# A nanobody interface on a bacterial nuclear transport factor 2 family protein

An arginine projects from a strand of the target, a bacterial protein of the nuclear transport factor 2 family, and meets two loops of a designed nanobody. The rest of the site combines hydrophobic side chains, exposed backbone and further basic residues. All structures here are models, and every gain, loss or preservation of binding is computed rather than measured.

Target sequence: MDPSNQGVKPKLDGLITEFFRAVSFETGGVPPYETIRDLFIERALLIKNVGTTPEISSVDEFIRPREALVRSGTLARFHEAEVSESTLIFGNVAHRFSAYTKSGTSSGIAFEARGMITTQFINTPAGWKMSAMA

Starting nanobody: QVQLQESGGGLVQAGGSLRLSCAASGSNIEFNTVGWYRQAPGKQREFVAISGDETIKYAGSVKGRFTISRDNAKNTVYLQMNSLEPEDTAVYYCNVIVDVVNYWGQGTQVTVSA

Co-folded model of the target and the binder:
Amino acid sequence: MDPSNQGVKPKLDGLITEFFRAVSFETGGVPPYETIRDLFIERALLIKNVGTTPEISSVDEFIRPREALVRSGTLARFHEAEVSESTLIFGNVAHRFSAYTKSGTSSGIAFEARGMITTQFINTPAGWKMSAMA
Amino acid sequence: QVQLQESGGGLVQAGGSLRLSCAASGSNIEFNTVGWYRQAPGKQREFVAISGDETIKYAGSVKGRFTISRDNAKNTVYLQMNSLEPEDTAVYYCNVIVDVVNYWGQGTQVTVSA
């Protein structure tokens, strides 16, 4: 690990922690989805590639359907957390590969799932931000 | 889009067995919560079995007789139904939750005659 990268890892950890906190909520709560926008650059991509065709979203295209599900009561609880990660940093770019778990209640049905997320970060004049998450 | 297709229903005499299959397409369901539900005429859809991360649960009325299982290579969920009773007569539905969205099959009829 390049010694000049000291102090960068905690900032990247902070971005990921805040992302998972922002999407998670207990029954009766209101998740602060709007805070997610500050974690990403303006033109960032969120990609779901769990089927045969990638779903590519802007940050707003990710947030808006989730807000609607919470507002309607369809999504009544959600928890997503990182369980392990590997992070590589070089200069003003970084990559993270994360294992995560999620759980929640959708339309009255409790669910659990596991998966992997890859995240790209860039350092900007406003600090480190995510540029892609898939 | 996730699509689910149930099969394996039919007419069976009490005490018999059936195996229902639910083939998924459009998403790999290996690491997702899957389940079986059923609906008898004039009644609400009811829980039968669910398989989560490390948890398998059954409705009390089917425990010991029904077994949920998966074949991940075929992206398929099964419900093995043994010692069938007339009260098990219903349309059986497969369910999976991908991301935060429920997906349902169209159902397969199971009829258990006395």

Residues are numbered sequentially along each chain, without an antibody numbering scheme. Initially, the binder's CDR1 and CDR2 loops lie against the target strand from Phe111 to Arg114, and CDR1 also reaches target Val50. CDR3 contacts the basic residues Lys48, Arg66 and Lys102 and a hydrophobic surface that includes Leu75, Phe78 and Ile109. Every replacement is made in the binder, and each mutant is compared with the baseline, the best design up to that point.

## The strand leading to Arg114

Gly52Phe places an aromatic ring in CDR2, where glycine only grazes target Glu112. The mutant is predicted to bind more tightly and becomes the baseline. Phe52 packs against target Glu112 and Ala113, although binder Asp53 loses a backbone hydrogen bond to Glu112. The ring probably covers enough previously unused surface to outweigh that loss.

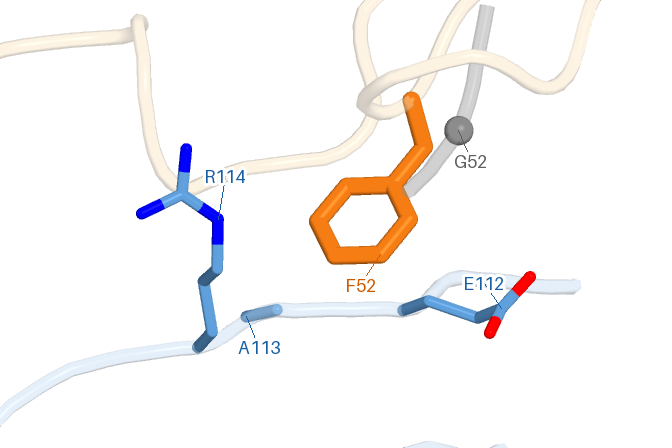
Gly52Phe beside target Glu112, Ala113 and Arg114, with the old side chain gray, the new one orange and target residues blue, as in all close-ups. Here and below, any dashes link polar atoms that lie close in one sampled model; a bond that most other predictions lack is treated as absent in the text.

Next door, Asp53Gly removes a side chain that packs against target Arg114 and forms a salt bridge with it. Predicted affinity decreases sharply, and Asp53 stays. No reliable pose emerges. Glycine both removes the charge and loosens the backbone, and either could be responsible.

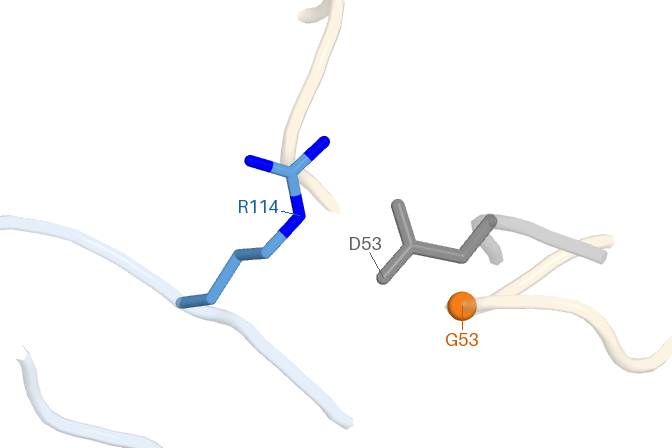
Asp53Gly near target Arg114, with the mutant superimposed on the baseline pose.

In CDR1, Asn32Gln lengthens an amide side chain that makes only marginal contact with target Glu112 and Ala113. This mutant is expected to be a weaker binder and is set aside. Glutamine is just as peripheral as asparagine, so the contacts do not explain the difference.

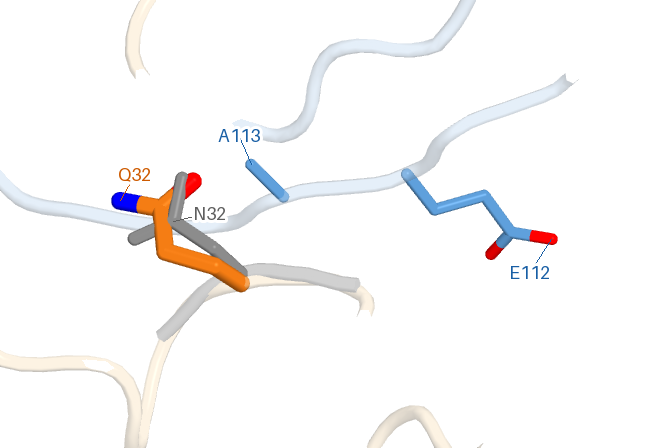
Asn32Gln alongside target Glu112 and Ala113.

## The basic patch and the CDR2 contact

Asp99Val alters a CDR3 residue that, in the baseline, packs against target Lys48 and forms salt bridges with Lys48 and Arg66. The mutant is predicted to bind much more weakly and is discarded. It cannot be placed on the target with confidence. A likely reason is that valine offers neither a countercharge nor side-chain hydrogen bonds to a cluster of positive groups.

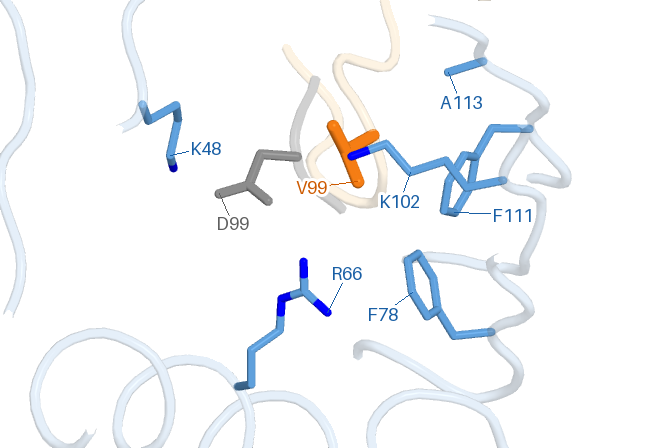
Asp99Val superimposed on the baseline pose, among target Lys48, Arg66, Phe78, Lys102, Phe111 and Ala113.

Asp53Ser substitutes a small hydroxyl side chain for the CDR2 carboxylate paired with target Arg114. A much weaker binder is expected, and the baseline stands. Again there is no dependable pose. Serine lacks the unusual flexibility of glycine, so the two results together point to loss of the salt bridge as the common cause.

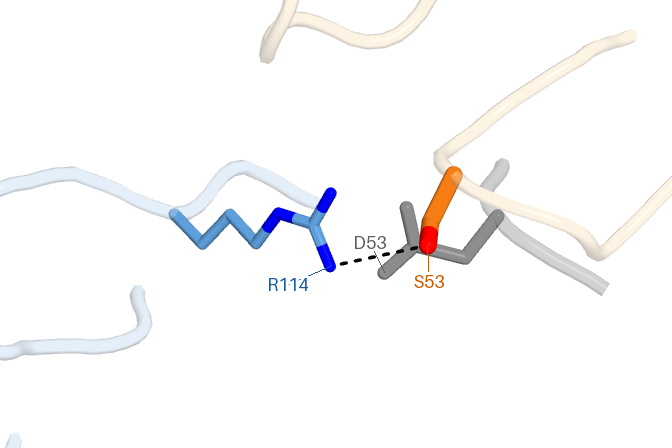
Asp53Ser opposite target Arg114.

Phe52Trp enlarges the ring resting on target Glu112 and Ala113. Predicted affinity decreases steeply, so phenylalanine is retained. The model gives no trustworthy arrangement of the complex, but the indole may be too bulky for a space that accommodates a phenyl ring.

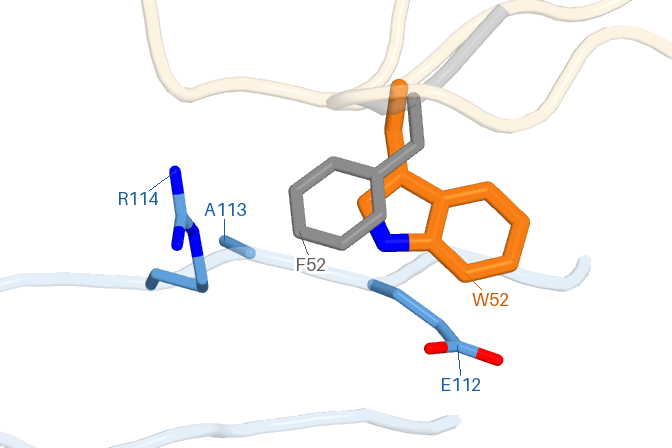
Phe52Trp next to target Glu112, Ala113 and Arg114.

## The Val50 loop and the surface around Ser106

Gly26Thr adds a branched side chain in CDR1, where glycine skims target Val50, Gly51 and Thr52. Predicted affinity is essentially unchanged, and the baseline keeps Gly26. The threonine packs against target Thr52 and makes a backbone-to-backbone hydrogen bond with it. These gains may be offset by the cost of restricting a glycine.

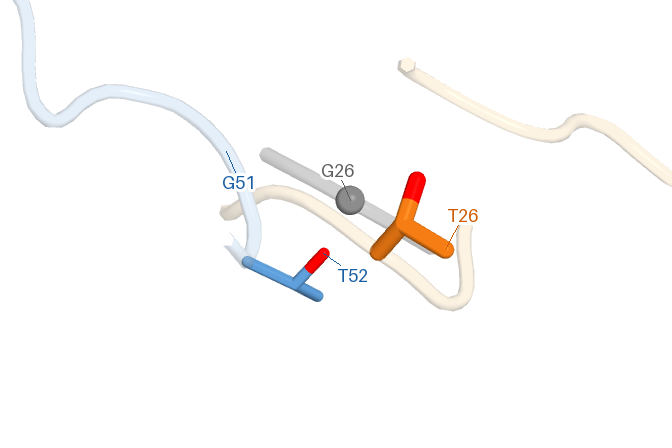
Gly26Thr beside target Gly51 and Thr52.

One mutant combines Asn28Tyr in CDR1 with Asn102Val in CDR3. In the baseline, Asn28 has little contact with the target beyond brushing Val50, while Asn102 forms hydrogen bonds to the backbone and side chain of target Ser106. The double mutant is expected to be a stronger binder, and both replacements are carried forward. Tyr28 remains at the fringe of Val50, whereas Val102 exchanges the hydrogen bonds for packing against Ser106 and Ile109. Hydrophobic contact plausibly suits that surface, but neither replacement can be credited alone.

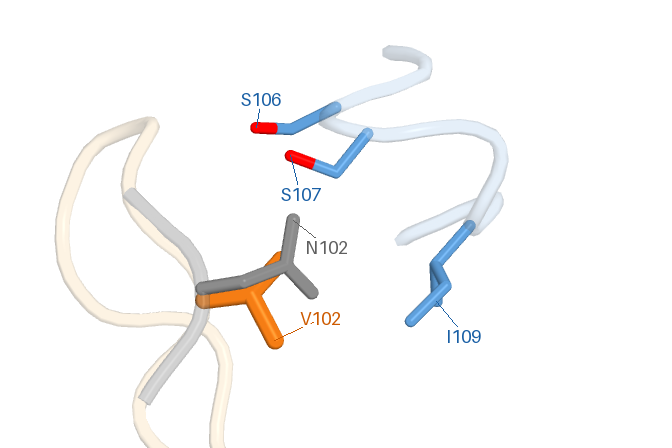
Asn102Val, one of the paired replacements, with target Ser106, Ser107 and Ile109.

## The aromatic contact in CDR2

Phe52Trp is now made in this new baseline, where the phenyl ring packs against target Glu112, Ala113 and Arg114. The mutant is predicted to bind far more weakly and is not kept. Tryptophan packs against Glu112 and forms a hydrogen bond with it, but no longer rests on Ala113 or Arg114. Binder Phe31 also loses its packing on Arg114, while Tyr28 gains contact with target Gly51. In keeping with the earlier tryptophan mutant, the larger ring seems to fit poorly along the strand.

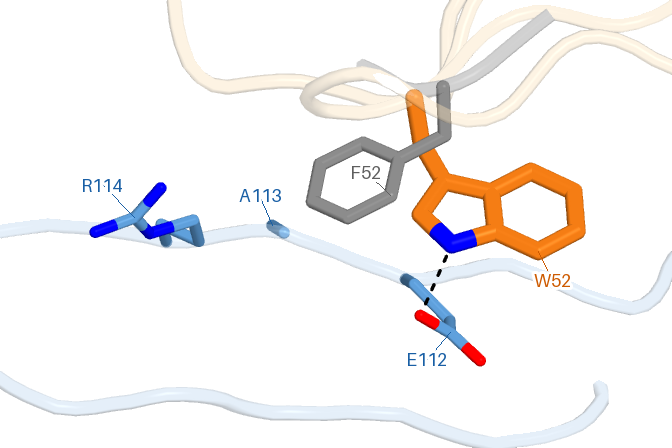
Phe52Trp in the updated baseline, with target Glu112, Ala113 and Arg114.

## The flanks of the CDR3 contact

Val101Tyr introduces a long aromatic side chain where valine scarcely reaches target Ser106. The mutant is predicted to bind about as tightly as the baseline, which remains in place. Tyrosine extends to Leu69 on a target helix. That contact may be too exposed to contribute much.

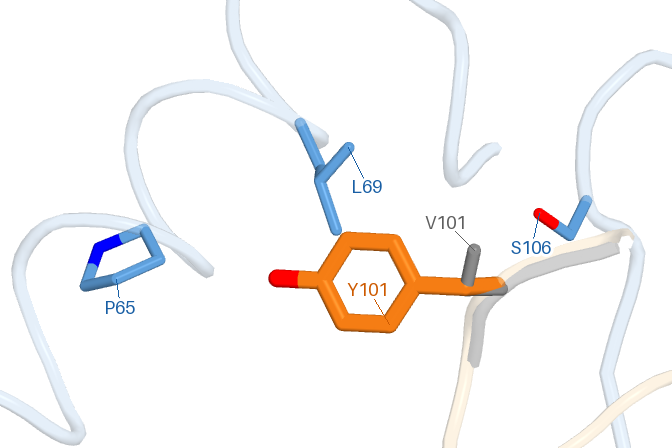
Val101Tyr near target Pro65, Leu69 and Ser106.

Val98Asp puts a second acid beside binder Asp99, replacing a valine in slight contact with target Val50. Predicted affinity increases, and this mutant becomes the baseline. Asp98 takes over the salt bridge to target Lys48 from Asp99, and binder Tyr28 now packs against Val50. Two carboxylates can probably satisfy the three basic residues of this patch better than one.

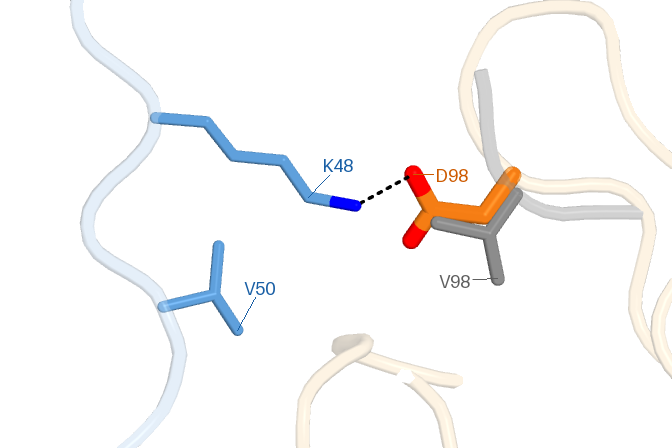
Val98Asp with target Lys48 and Val50.

## CDR1 between the loop and the strand

Ser27Asp introduces a negative charge in CDR1, where serine now lies only lightly against target Val50. The mutant is expected to be a much weaker binder and is dropped. Asp27 packs against target Gly51 and forms hydrogen bonds to the backbone and side chain of Thr52, but the pose shifts. Binder Tyr28 moves from Val50 to Gly51, and binder Lys57 gains a salt bridge with Glu112. Binder Phe31 picks up Val50 while losing both its packing and its backbone hydrogen bond with Arg114. The new contacts apparently fail to compensate for leaving the strand.

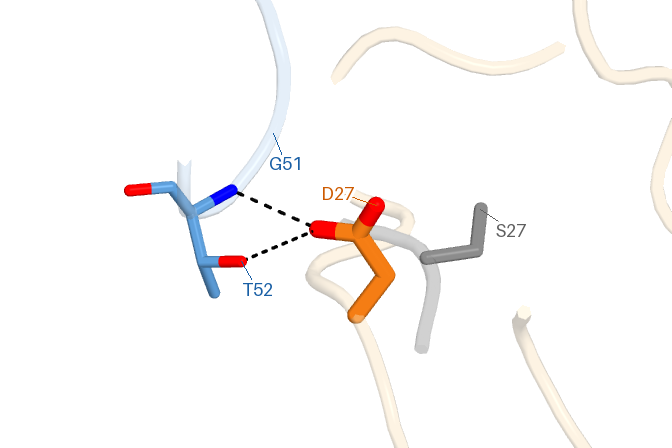
Ser27Asp beside target Gly51 and Thr52, with the baseline binder superimposed on the new pose.

Ser27Lys places the opposite charge at the same lightly engaged position near target Val50. Here too predicted affinity decreases greatly, and Ser27 is retained. Lysine forms a salt bridge with target Glu55 but comes close to the like charge of Lys48. Binder Tyr28 leaves Val50 for Gly51 and Thr52, and Phe31 again trades its Arg114 contacts for Val50. Since both charges produce this rearrangement, the likelier problem is that a larger, charged side chain displaces CDR1, whatever its sign.

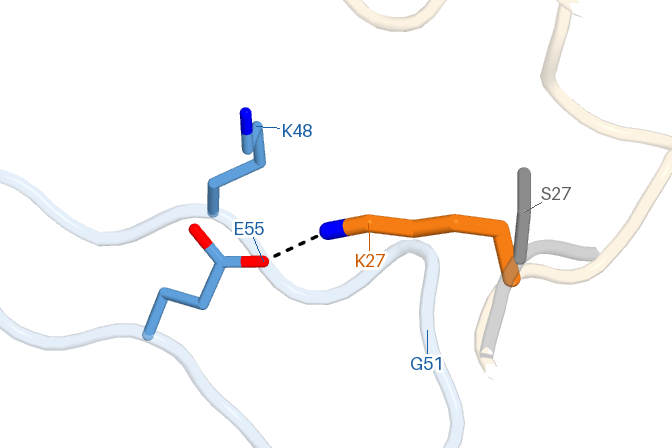
Ser27Lys among target Lys48, Gly51 and Glu55, with the baseline binder superimposed on the new pose.

Thr33His changes a CDR1 residue that packs against target Phe111 and bonds to the backbone of Glu112 through both its own backbone and its hydroxyl. The mutant is predicted to bind more weakly, leaving the baseline as it is. Histidine preserves the packing and the backbone pairing but not the side-chain hydrogen bond. The short reach of the threonine hydroxyl seems well matched to this strand edge.

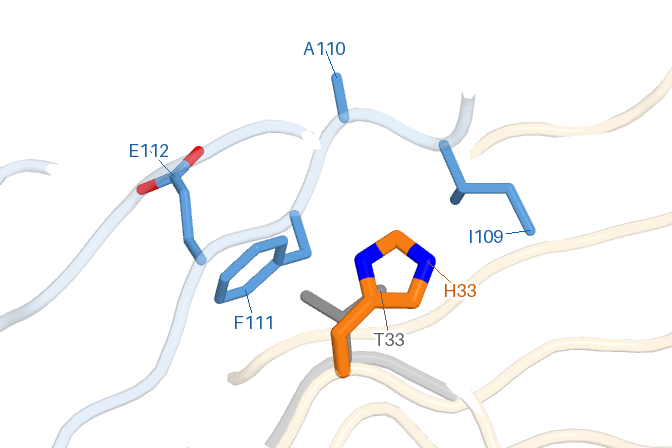
Thr33His along target Ile109, Ala110, Phe111 and Glu112.

## Contacts with Ser106 and Thr52

Val102Thr exchanges a methyl group for a hydroxyl in the CDR3 residue that packs against target Ser106 and Ile109. The mutant is expected to be a comparable binder, and valine stays. Threonine trades that packing for hydrogen bonds with the backbone and side chain of Ser106, while binder Val100 gains contact with target Leu69. Polar and nonpolar contacts appear roughly interchangeable here, which cautions against attributing the double mutant's gain to hydrophobicity at this position.

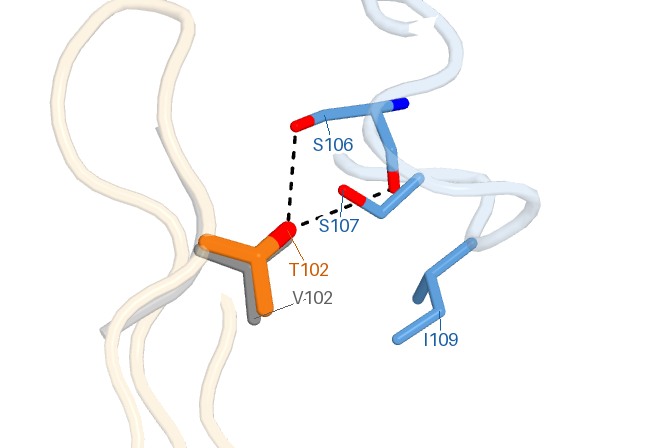
Val102Thr with target Ser106, Ser107 and Ile109.

Gly26Ala adds a methyl group to the CDR1 glycine, which in this baseline grazes target Lys48, Val50 and Gly51. Predicted affinity decreases substantially, and the replacement is not adopted. Ala26 makes a backbone hydrogen bond with target Thr52. Binder Tyr28 gains a backbone bond to Val50 and packing on Gly51, and binder Val100 reaches Phe111. However, the backbone bonds from binder Phe31 to Arg114 and from binder Thr33 to Glu112 both disappear, which probably accounts for the decrease. The larger threonine was tolerated in an earlier baseline, so size alone is no explanation, and the effect may depend on intervening replacements such as Asn28Tyr.

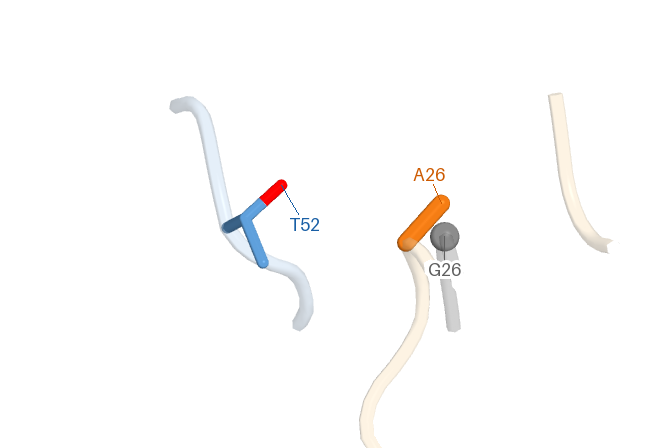
Gly26Ala beside target Thr52, with the baseline binder superimposed on the new pose.

## Requirements of the site

The best design carries Asn28Tyr, Gly52Phe, Val98Asp and Asn102Val. It is predicted to bind much more tightly than the starting nanobody, and its interface is modelled with confidence.

Final nanobody: QVQLQESGGGLVQAGGSLRLSCAASGSYIEFNTVGWYRQAPGKQREFVAISFDETIKYAGSVKGRFTISRDNAKNTVYLQMNSLEPEDTAVYYCNVIDDVVVYWGQGTQVTVSA

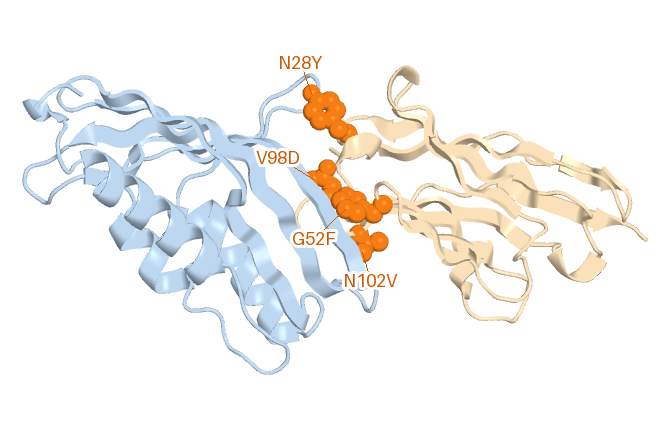
The final complex, with the target pale blue, the binder pale orange and the side chains that differ from the start shown as orange spheres.

The predictions favor a binder that holds the target strand from Phe111 to Arg114 through the backbones of Phe31 and Thr33, with a threonine hydroxyl at 33, a phenyl ring at 52 and an acid at 53 to meet Arg114. They also favor paired acids in CDR3, with Asp98 facing target Lys48 and Asp99 facing Arg66 and Lys102. Binder Ile97, Val100 and Trp104 cover the hydrophobic surface formed by target Leu75, Phe78, Ile109 and Phe111, although these positions were not varied. Tyr28 rests on target Val50, with its separate contribution unresolved. There is more latitude at binder position 101, which accepts valine or tyrosine, and at 102, which accepts valine or threonine.

The same predictions argue against removing the acid at binder position 53 or 99, enlarging 52 to tryptophan, or introducing glutamine at 32 or histidine at 33. They favor keeping serine at 27 over a charged residue, and glycine at 26 over alanine. Added contacts with the target's Val50 to Thr52 loop are a poor trade when they cost CDR1 its backbone pairing with the Arg114 strand.